# Substitutions in a minibinder against a TraR/DksA family regulator

The target was a TraR/DksA family transcriptional regulator, possibly a single domain of the protein. Its binding site was a largely helical surface with aromatic, aliphatic and charged side chains.

Target sequence: MKPEELQKFRELLLKEKRRIWKSLMRIKKVEQKIGDSWQEPKDLEDWAQVSFDEFFKLQVANHELQIVREIDEALKRIEQGKYGLCERCGNLIERERLKLLPWTRLCSKCARLIGG

Starting binder, 64 residues in two helices joined by a loop: PRRRRRRARRFLQRAIYRARRHLNRLLDILFYSGPDADPRLLRKIQTAIRALLFVHRIYFRLLQ

In silico complex, binder last:
Amino acid sequence: MKPEELQKFRELLLKEKRRIWKSLMRIKKVEQKIGDSWQEPKDLEDWAQVSFDEFFKLQVANHELQIVREIDEALKRIEQGKYGLCERCGNLIERERLKLLPWTRLCSKCARLIGG
Amino acid sequence: PRRRRRRARRFLQRAIYRARRHLNRLLDILFYSGPDADPRLLRKIQTAIRALLFVHRIYFRLLQ
């Protein structure tokens, strides 16, 4: 893979990592009722309630944190000169696949075999 | 039986509160660290999210 292509994919990986960081900032629940530090809130039952939207956001955040881990591993593969090779078959990963999923380890064929 | 269930409910409510507080503290650290935060922090955040989701599932089933 040419150095200029590697730099493009490095930038895509870092851009996606920044996007996920911003997304994680949105899951923080406001602690508005902490006028008294170190005490449990009076509405503990209300604090235990989880709206459908909050549960969904936490599930998305859990998934996105897995993607960050994969991004970090992909950045390592760029530094090691291994980026863009399918880890299952050794063939080059399709460039269009890398443009959409720059952290992927598998070409489309091998990914279908594992994911079914 | 009802006293034991009520104690279990209160215990889970406190666990959820502590899990939320812990996650909020980690997210504050993440905010000041920026997008290139230490991978160890990101793993702690993911673990905290999974713990919160887990305790919520138990609490929700207790209410059924």

All structures and binding outcomes were computed by a structure prediction model, and none was measured in the laboratory. Each design was compared with the parent sequence, the best found up to that point. Residues belong to the binder unless assigned to the target.

## 1. Positions 13, 25 and 57

Checked in silico, Gln13 to Trp, Arg25 to Trp and Arg57 to Met looked like a wash. The pose shifted, and position 13 on the first helix exchanged target Leu44, Glu45 and Ala48 for target Trp38 through Pro41 and Trp47. Met57 lay against target Phe55, while Trp25 found no stable partner. The added hydrophobic surface brought no apparent advantage.

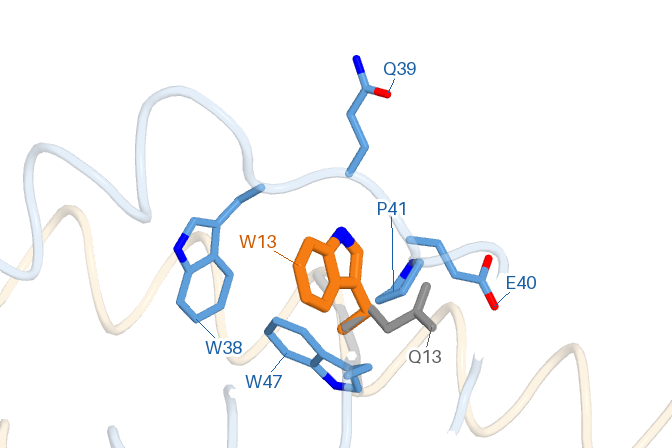
Gln13 to Trp near target Trp38 and Trp47, with the old binder overlaid on the new pose (old side chain gray, new orange, target blue). Here and below, any dashes link polar atoms that lie close in one sampled model; only those that persist from model to model count as bonds in the text.

## 2. Positions 21 and 46

Arg21 to Tyr with Gln46 to Ser was predicted to be binding-neutral. Position 21 was peripheral in both forms. On the second helix, the shorter serine lost glutamine's hydrogen bonds to target Asn62 and Arg69. The contacts did not explain why this cost so little.

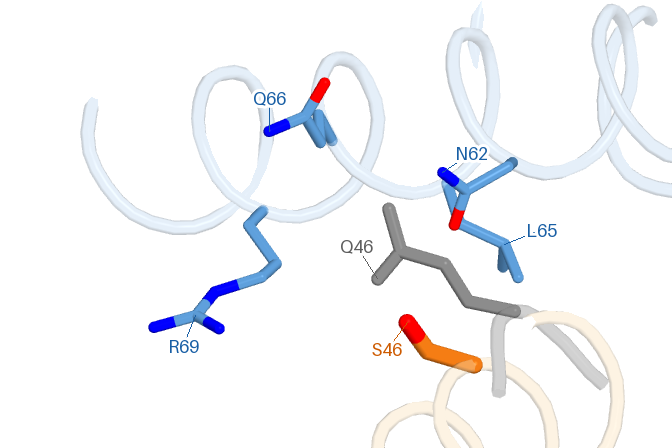
Gln46 to Ser near target Asn62, Leu65 and Arg69.

## 3. Positions 16, 52 and 59

Ile16 to Val, Leu52 to Phe and Tyr59 to Ile greatly destabilized the modelled complex. Positions 16 and 59 both moved from target Ala48 to Trp47, while Phe52 kept leucine's contact with target Leu58. All three remained engaged, so poorer shape matching was a possible cause.

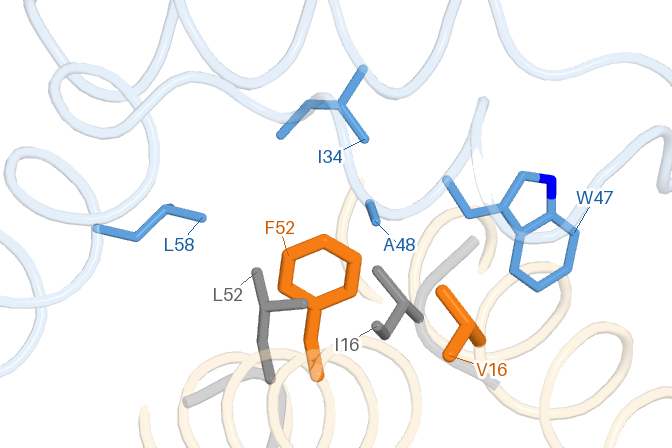
Leu52 to Phe and Ile16 to Val near target Trp47, Ala48 and Leu58.

## 4. Positions 20 and 36

In silico, Arg20 to Ala with Asp36 to Val looked like a downgrade. Arginine had formed a salt bridge with target Glu54 and hydrogen bonds to the backbone of target Trp47 and Gln49. Alanine could supply neither, and the pose shifted. Val36, in the loop, only grazed target Lys17, making the lost arginine the likelier cause.

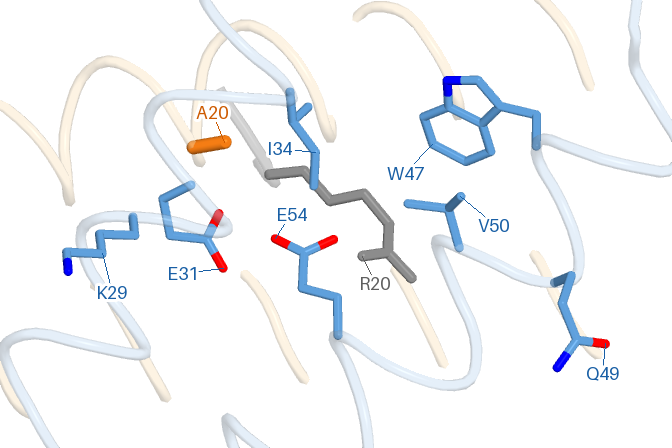
Arg20 to Ala near target Glu31, Trp47, Gln49 and Glu54.

## 5. Positions 50 and 53

Arg50 to Pro with Leu53 to His was a predicted loss for binding. Proline removed a hydrogen bond to target Asn62 and may have strained the second helix. The more polar His53 retained target Phe55 but lost leucine's packing against target Leu58 and Gln59.

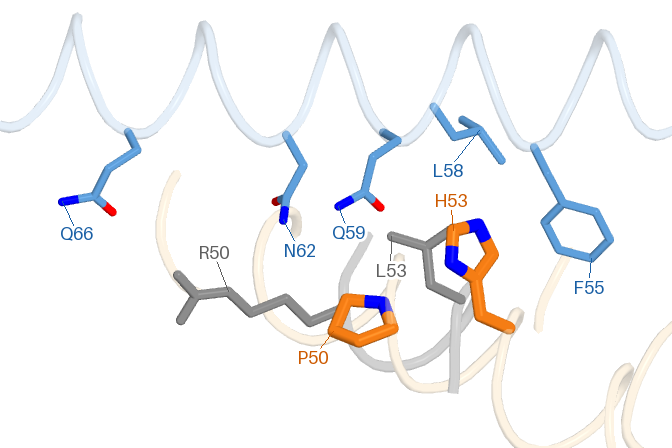
Leu53 to His and Arg50 to Pro near target Phe55, Leu58 and Asn62.

## 6. Positions 31 and 59

Phe31 to Glu with Tyr59 to Phe stabilized the computed complex, and this design became the parent sequence. Glu31 preserved the contact with target Met25 and added a salt bridge to target Lys28. Without the hydroxyl, the ring at 59 moved from target Ala48 to Trp47 and Ser51. Charge pairing, aromatic packing or both could have helped.

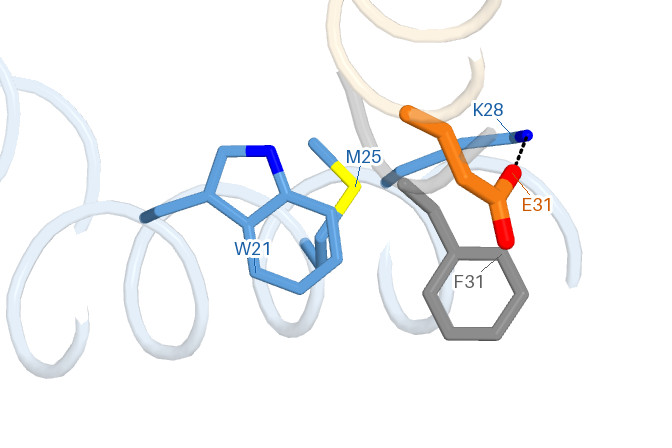
Phe31 to Glu near target Met25 and Lys28.

## 7. Positions 46, 49 and 54

Computationally, Gln46 to His, Ile49 to Val and Phe54 to Ala made little difference. Histidine preserved glutamine's hydrogen bonds to target Asn62. Valine stayed against target Leu58 while trading target Ala61 for Leu65, and position 54 had no lasting contact in either form.

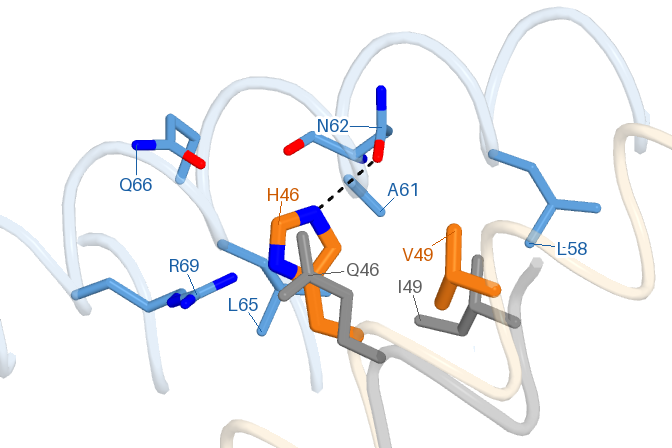
Gln46 to His and Ile49 to Val near target Leu58, Asn62 and Leu65.

## 8. Positions 27, 28 and 49

Leu27 to Arg, Asp28 to Gly and Ile49 to Val gave a large predicted loss for binding. Arg27 placed a positive charge beside target Lys28, while glycine removed a salt bridge to that lysine and possibly loosened the first helix. Val49, tolerated in design 7, seemed less likely to be responsible.

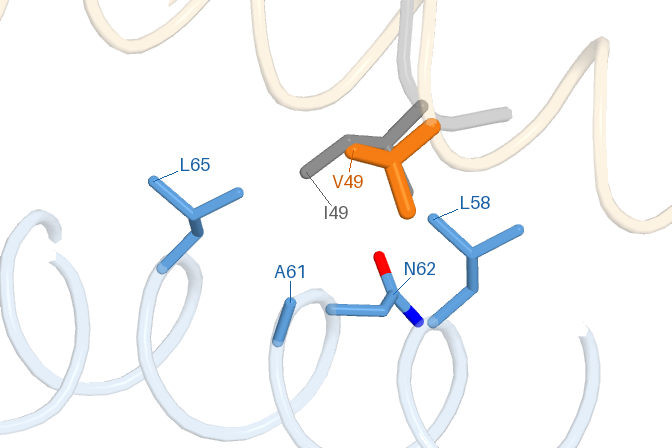
Ile49 to Val near target Leu58, Ala61 and Asn62.

## 9. Positions 44, 45 and 53

Lys44 to Glu, Ile45 to Thr and Leu53 to Met stabilized the modelled complex and were carried forward. Position 44 remained clear of the target, Thr45 still met target Leu65, and Met53 kept target Phe55, Leu58 and Gln59. Flexible methionine may have fitted better, but these unchanged partners did not explain the gain.

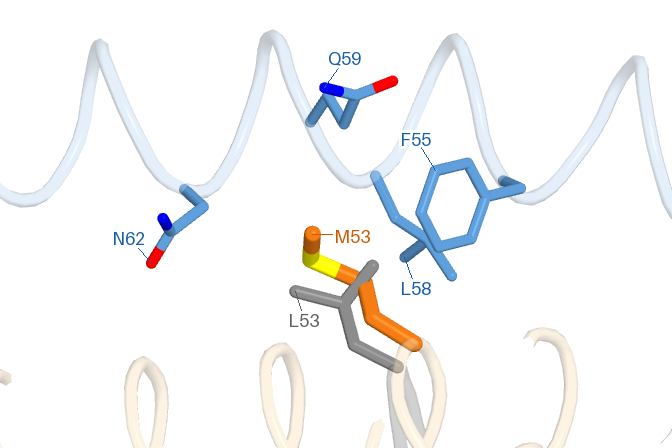
Leu53 to Met near target Phe55, Leu58 and Gln59.

## 10. Positions 24, 49 and 50

Checked in silico, Asn24 to Leu, Ile49 to Val and Arg50 to Gln looked like an upgrade, giving a new parent sequence. Leucine packed against target Glu31 and Gln32, which asparagine had only brushed, plausibly using the nonpolar stems of those side chains. Val49 retained target Leu58, and Gln50 kept the hydrogen bond to target Asn62 without arginine's charge. No substitution could be credited alone.

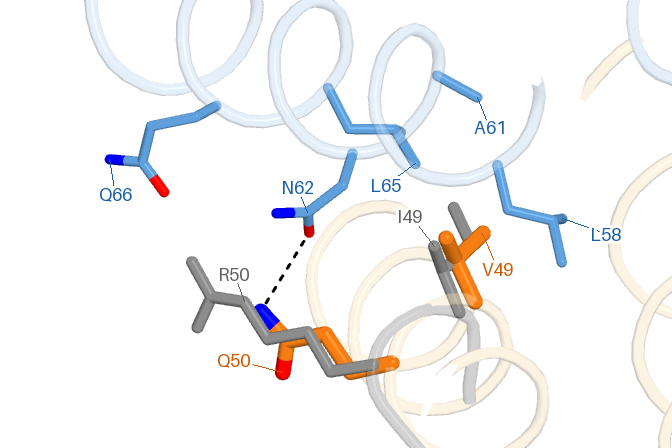
Ile49 to Val and Arg50 to Gln near target Leu58 and Asn62.

## 11. Positions 46 and 56

Gln46 to Val with His56 to Asn was a predicted loss for binding. Valine gave up hydrogen bonds to target Asn62, Gln66 and Arg69. Asn56 still bonded to target Ser51 and Glu54 but lost the ring's packing against target Trp38 and Phe55. Since Ser46 had been tolerated in an earlier parent, the missing ring may have mattered more.

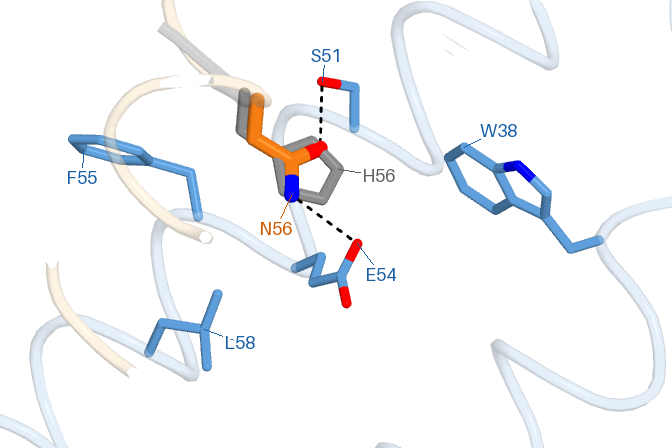
His56 to Asn near target Trp38, Ser51, Glu54 and Phe55.

## 12. Positions 24, 42 and 52

Leu24 to Gln, Leu42 to Ile and Leu52 to Gln destabilized the computed complex. Gln24 loosened the contact with target Glu31 and Gln32, while Ile42 kept target Val68 and Arg69. Gln52 gained a hydrogen bond to target Glu54 but set a polar group against target Leu58. Both sites that received glutamine may have preferred nonpolar packing.

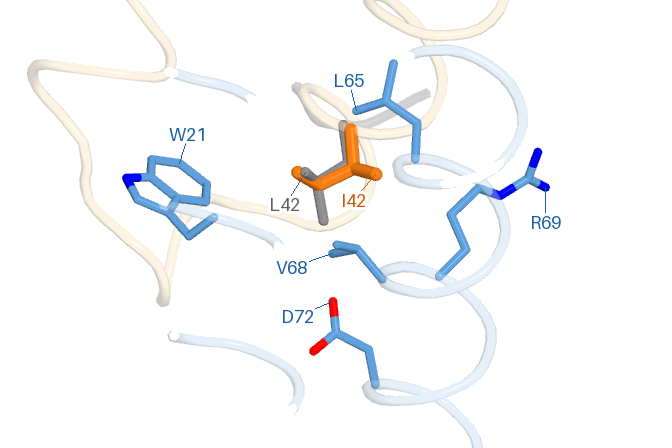
Leu42 to Ile near target Val68 and Arg69.

## 13. Positions 53, 56 and 63

In silico, Met53 to Phe, His56 to Tyr and Leu63 to Ile looked like a major downgrade. Phe53 lost target Leu58 and Asn62. Tyr56 gained target Leu58 but lost target Trp38 and the hydrogen bond to target Ser51. Ile63 withdrew from target Trp47. The larger rings may have fitted this stretch poorly.

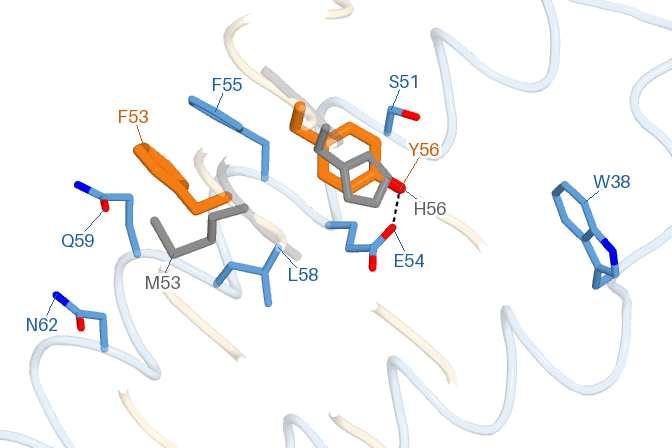
His56 to Tyr and Met53 to Phe near target Trp38, Ser51, Phe55 and Leu58.

## 14. Positions 17, 30 and 31

Tyr17 to Phe, Leu30 to Phe and Glu31 to Val were a predicted loss for binding. Phe17 no longer reached target Trp38, and Phe30 traded target Met25 for Leu24. Val31 touched target Lys28 but could not form a salt bridge, consistent with a preference for an acid here.

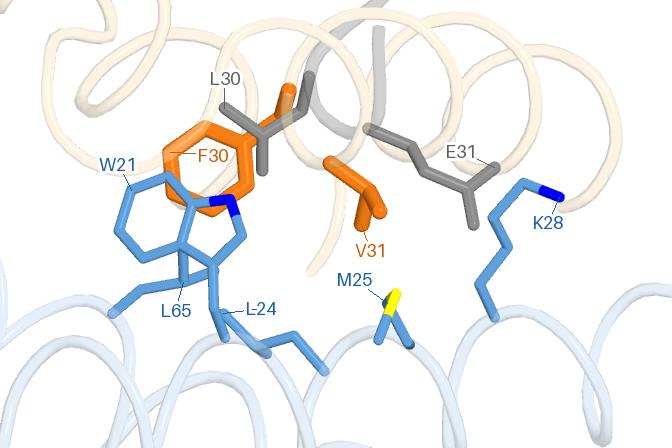
Leu30 to Phe and Glu31 to Val near target Trp21, Met25 and Lys28.

## 15. Positions 23, 27 and 52

Leu23 to Val, Leu27 to Pro and Leu52 to Phe greatly destabilized the modelled complex. Position 23 remained marginal. Proline lost leucine's packing against target Ile27 and Lys28 and probably distorted the first helix. Phe52 still met target Leu58, and as in design 3 its own effect was not isolated.

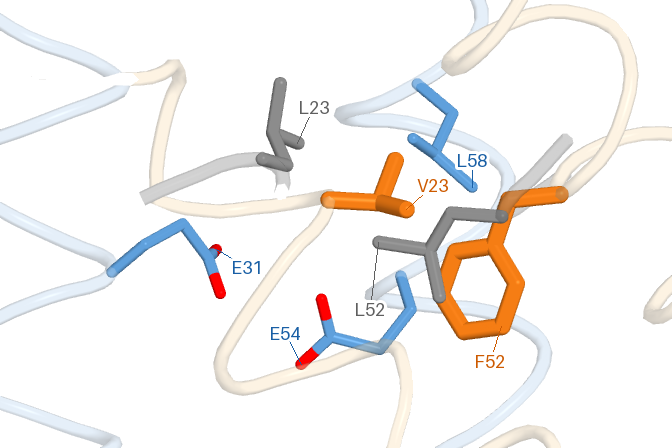
Leu52 to Phe and Leu23 to Val near target Glu31, Glu54 and Leu58.

## 16. Positions 23, 42 and 59

Checked computationally, Leu23 to Trp, Leu42 to Val and Phe59 to Leu looked like a downgrade. Trp23 added packing against target Glu31, Leu58 and Ala61, and Val42 kept leucine's partners. Leu59 retained target Trp47 but lost target Ser51. Together with design 3, this suggested a preference for a ring at 59, although crowding by Trp23 was also possible.

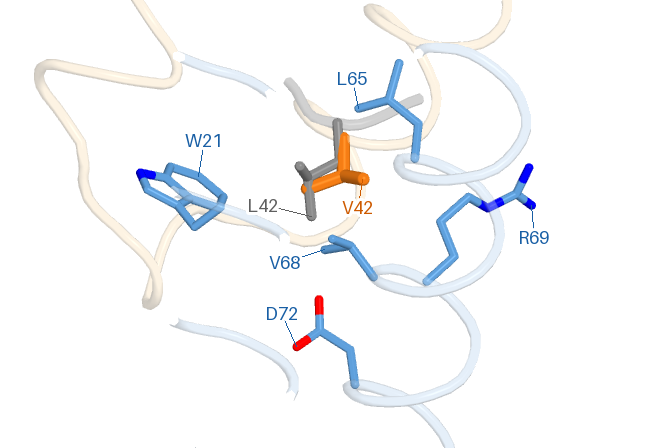
Leu42 to Val near target Val68 and Arg69.

## 17. Positions 45 and 52

Thr45 to Asn with Leu52 to Pro was a large predicted loss for binding. Asn45 left target Leu65, Pro52 left target Leu58, and the pose shifted. Proline cannot donate a backbone hydrogen bond and probably disrupted the second helix.

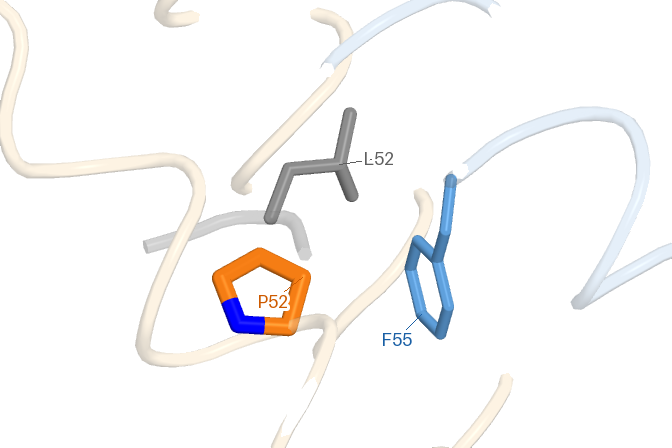
Leu52 to Pro near target Phe55, with the old binder overlaid on the new pose.

## Final design and target preferences

Design 10, which combined the substitutions of designs 6, 9 and 10, was the best overall. It was predicted to bind far better than the start, with a confidently modelled interface.

Final sequence: PRRRRRRARRFLQRAIYRARRHLLRLLDILEYSGPDADPRLLRETQTAVQALMFVHRIFFRLLQ

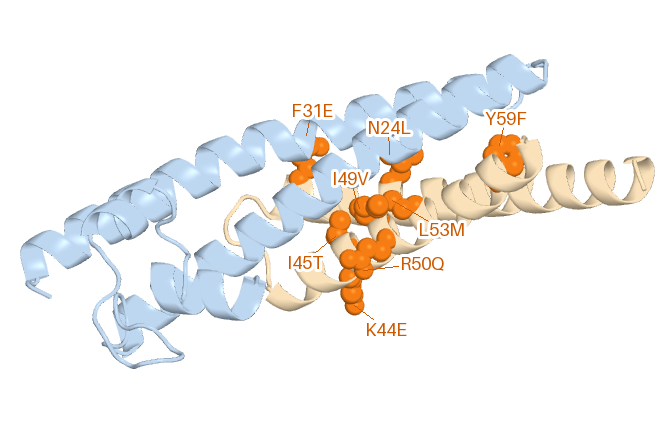
The final complex, with the target pale blue, the binder pale orange and side chains differing from the start as orange spheres.

Because substitutions came in groups, preferences at single positions remained inferences. On the first helix, the predictions favored a long basic side chain at 20 between target Glu31 and Glu54, leucine at 24, 27 and 30, and acids at 28 and 31 facing target Lys28.

On the second helix, they favored Val49, Leu52 and Met53 around target Leu58, and a hydrogen-bonding side chain at 50 for target Asn62, with more latitude at 46. Histidine suited 56 by combining ring packing with hydrogen bonds to target Ser51 and Glu54, and phenylalanine suited 59 beside target Trp47.

The predictions disfavored designs with proline or glycine placed in the helices, a positive charge at 27 beside target Lys28, or polar or aromatic replacements at 52 and 53.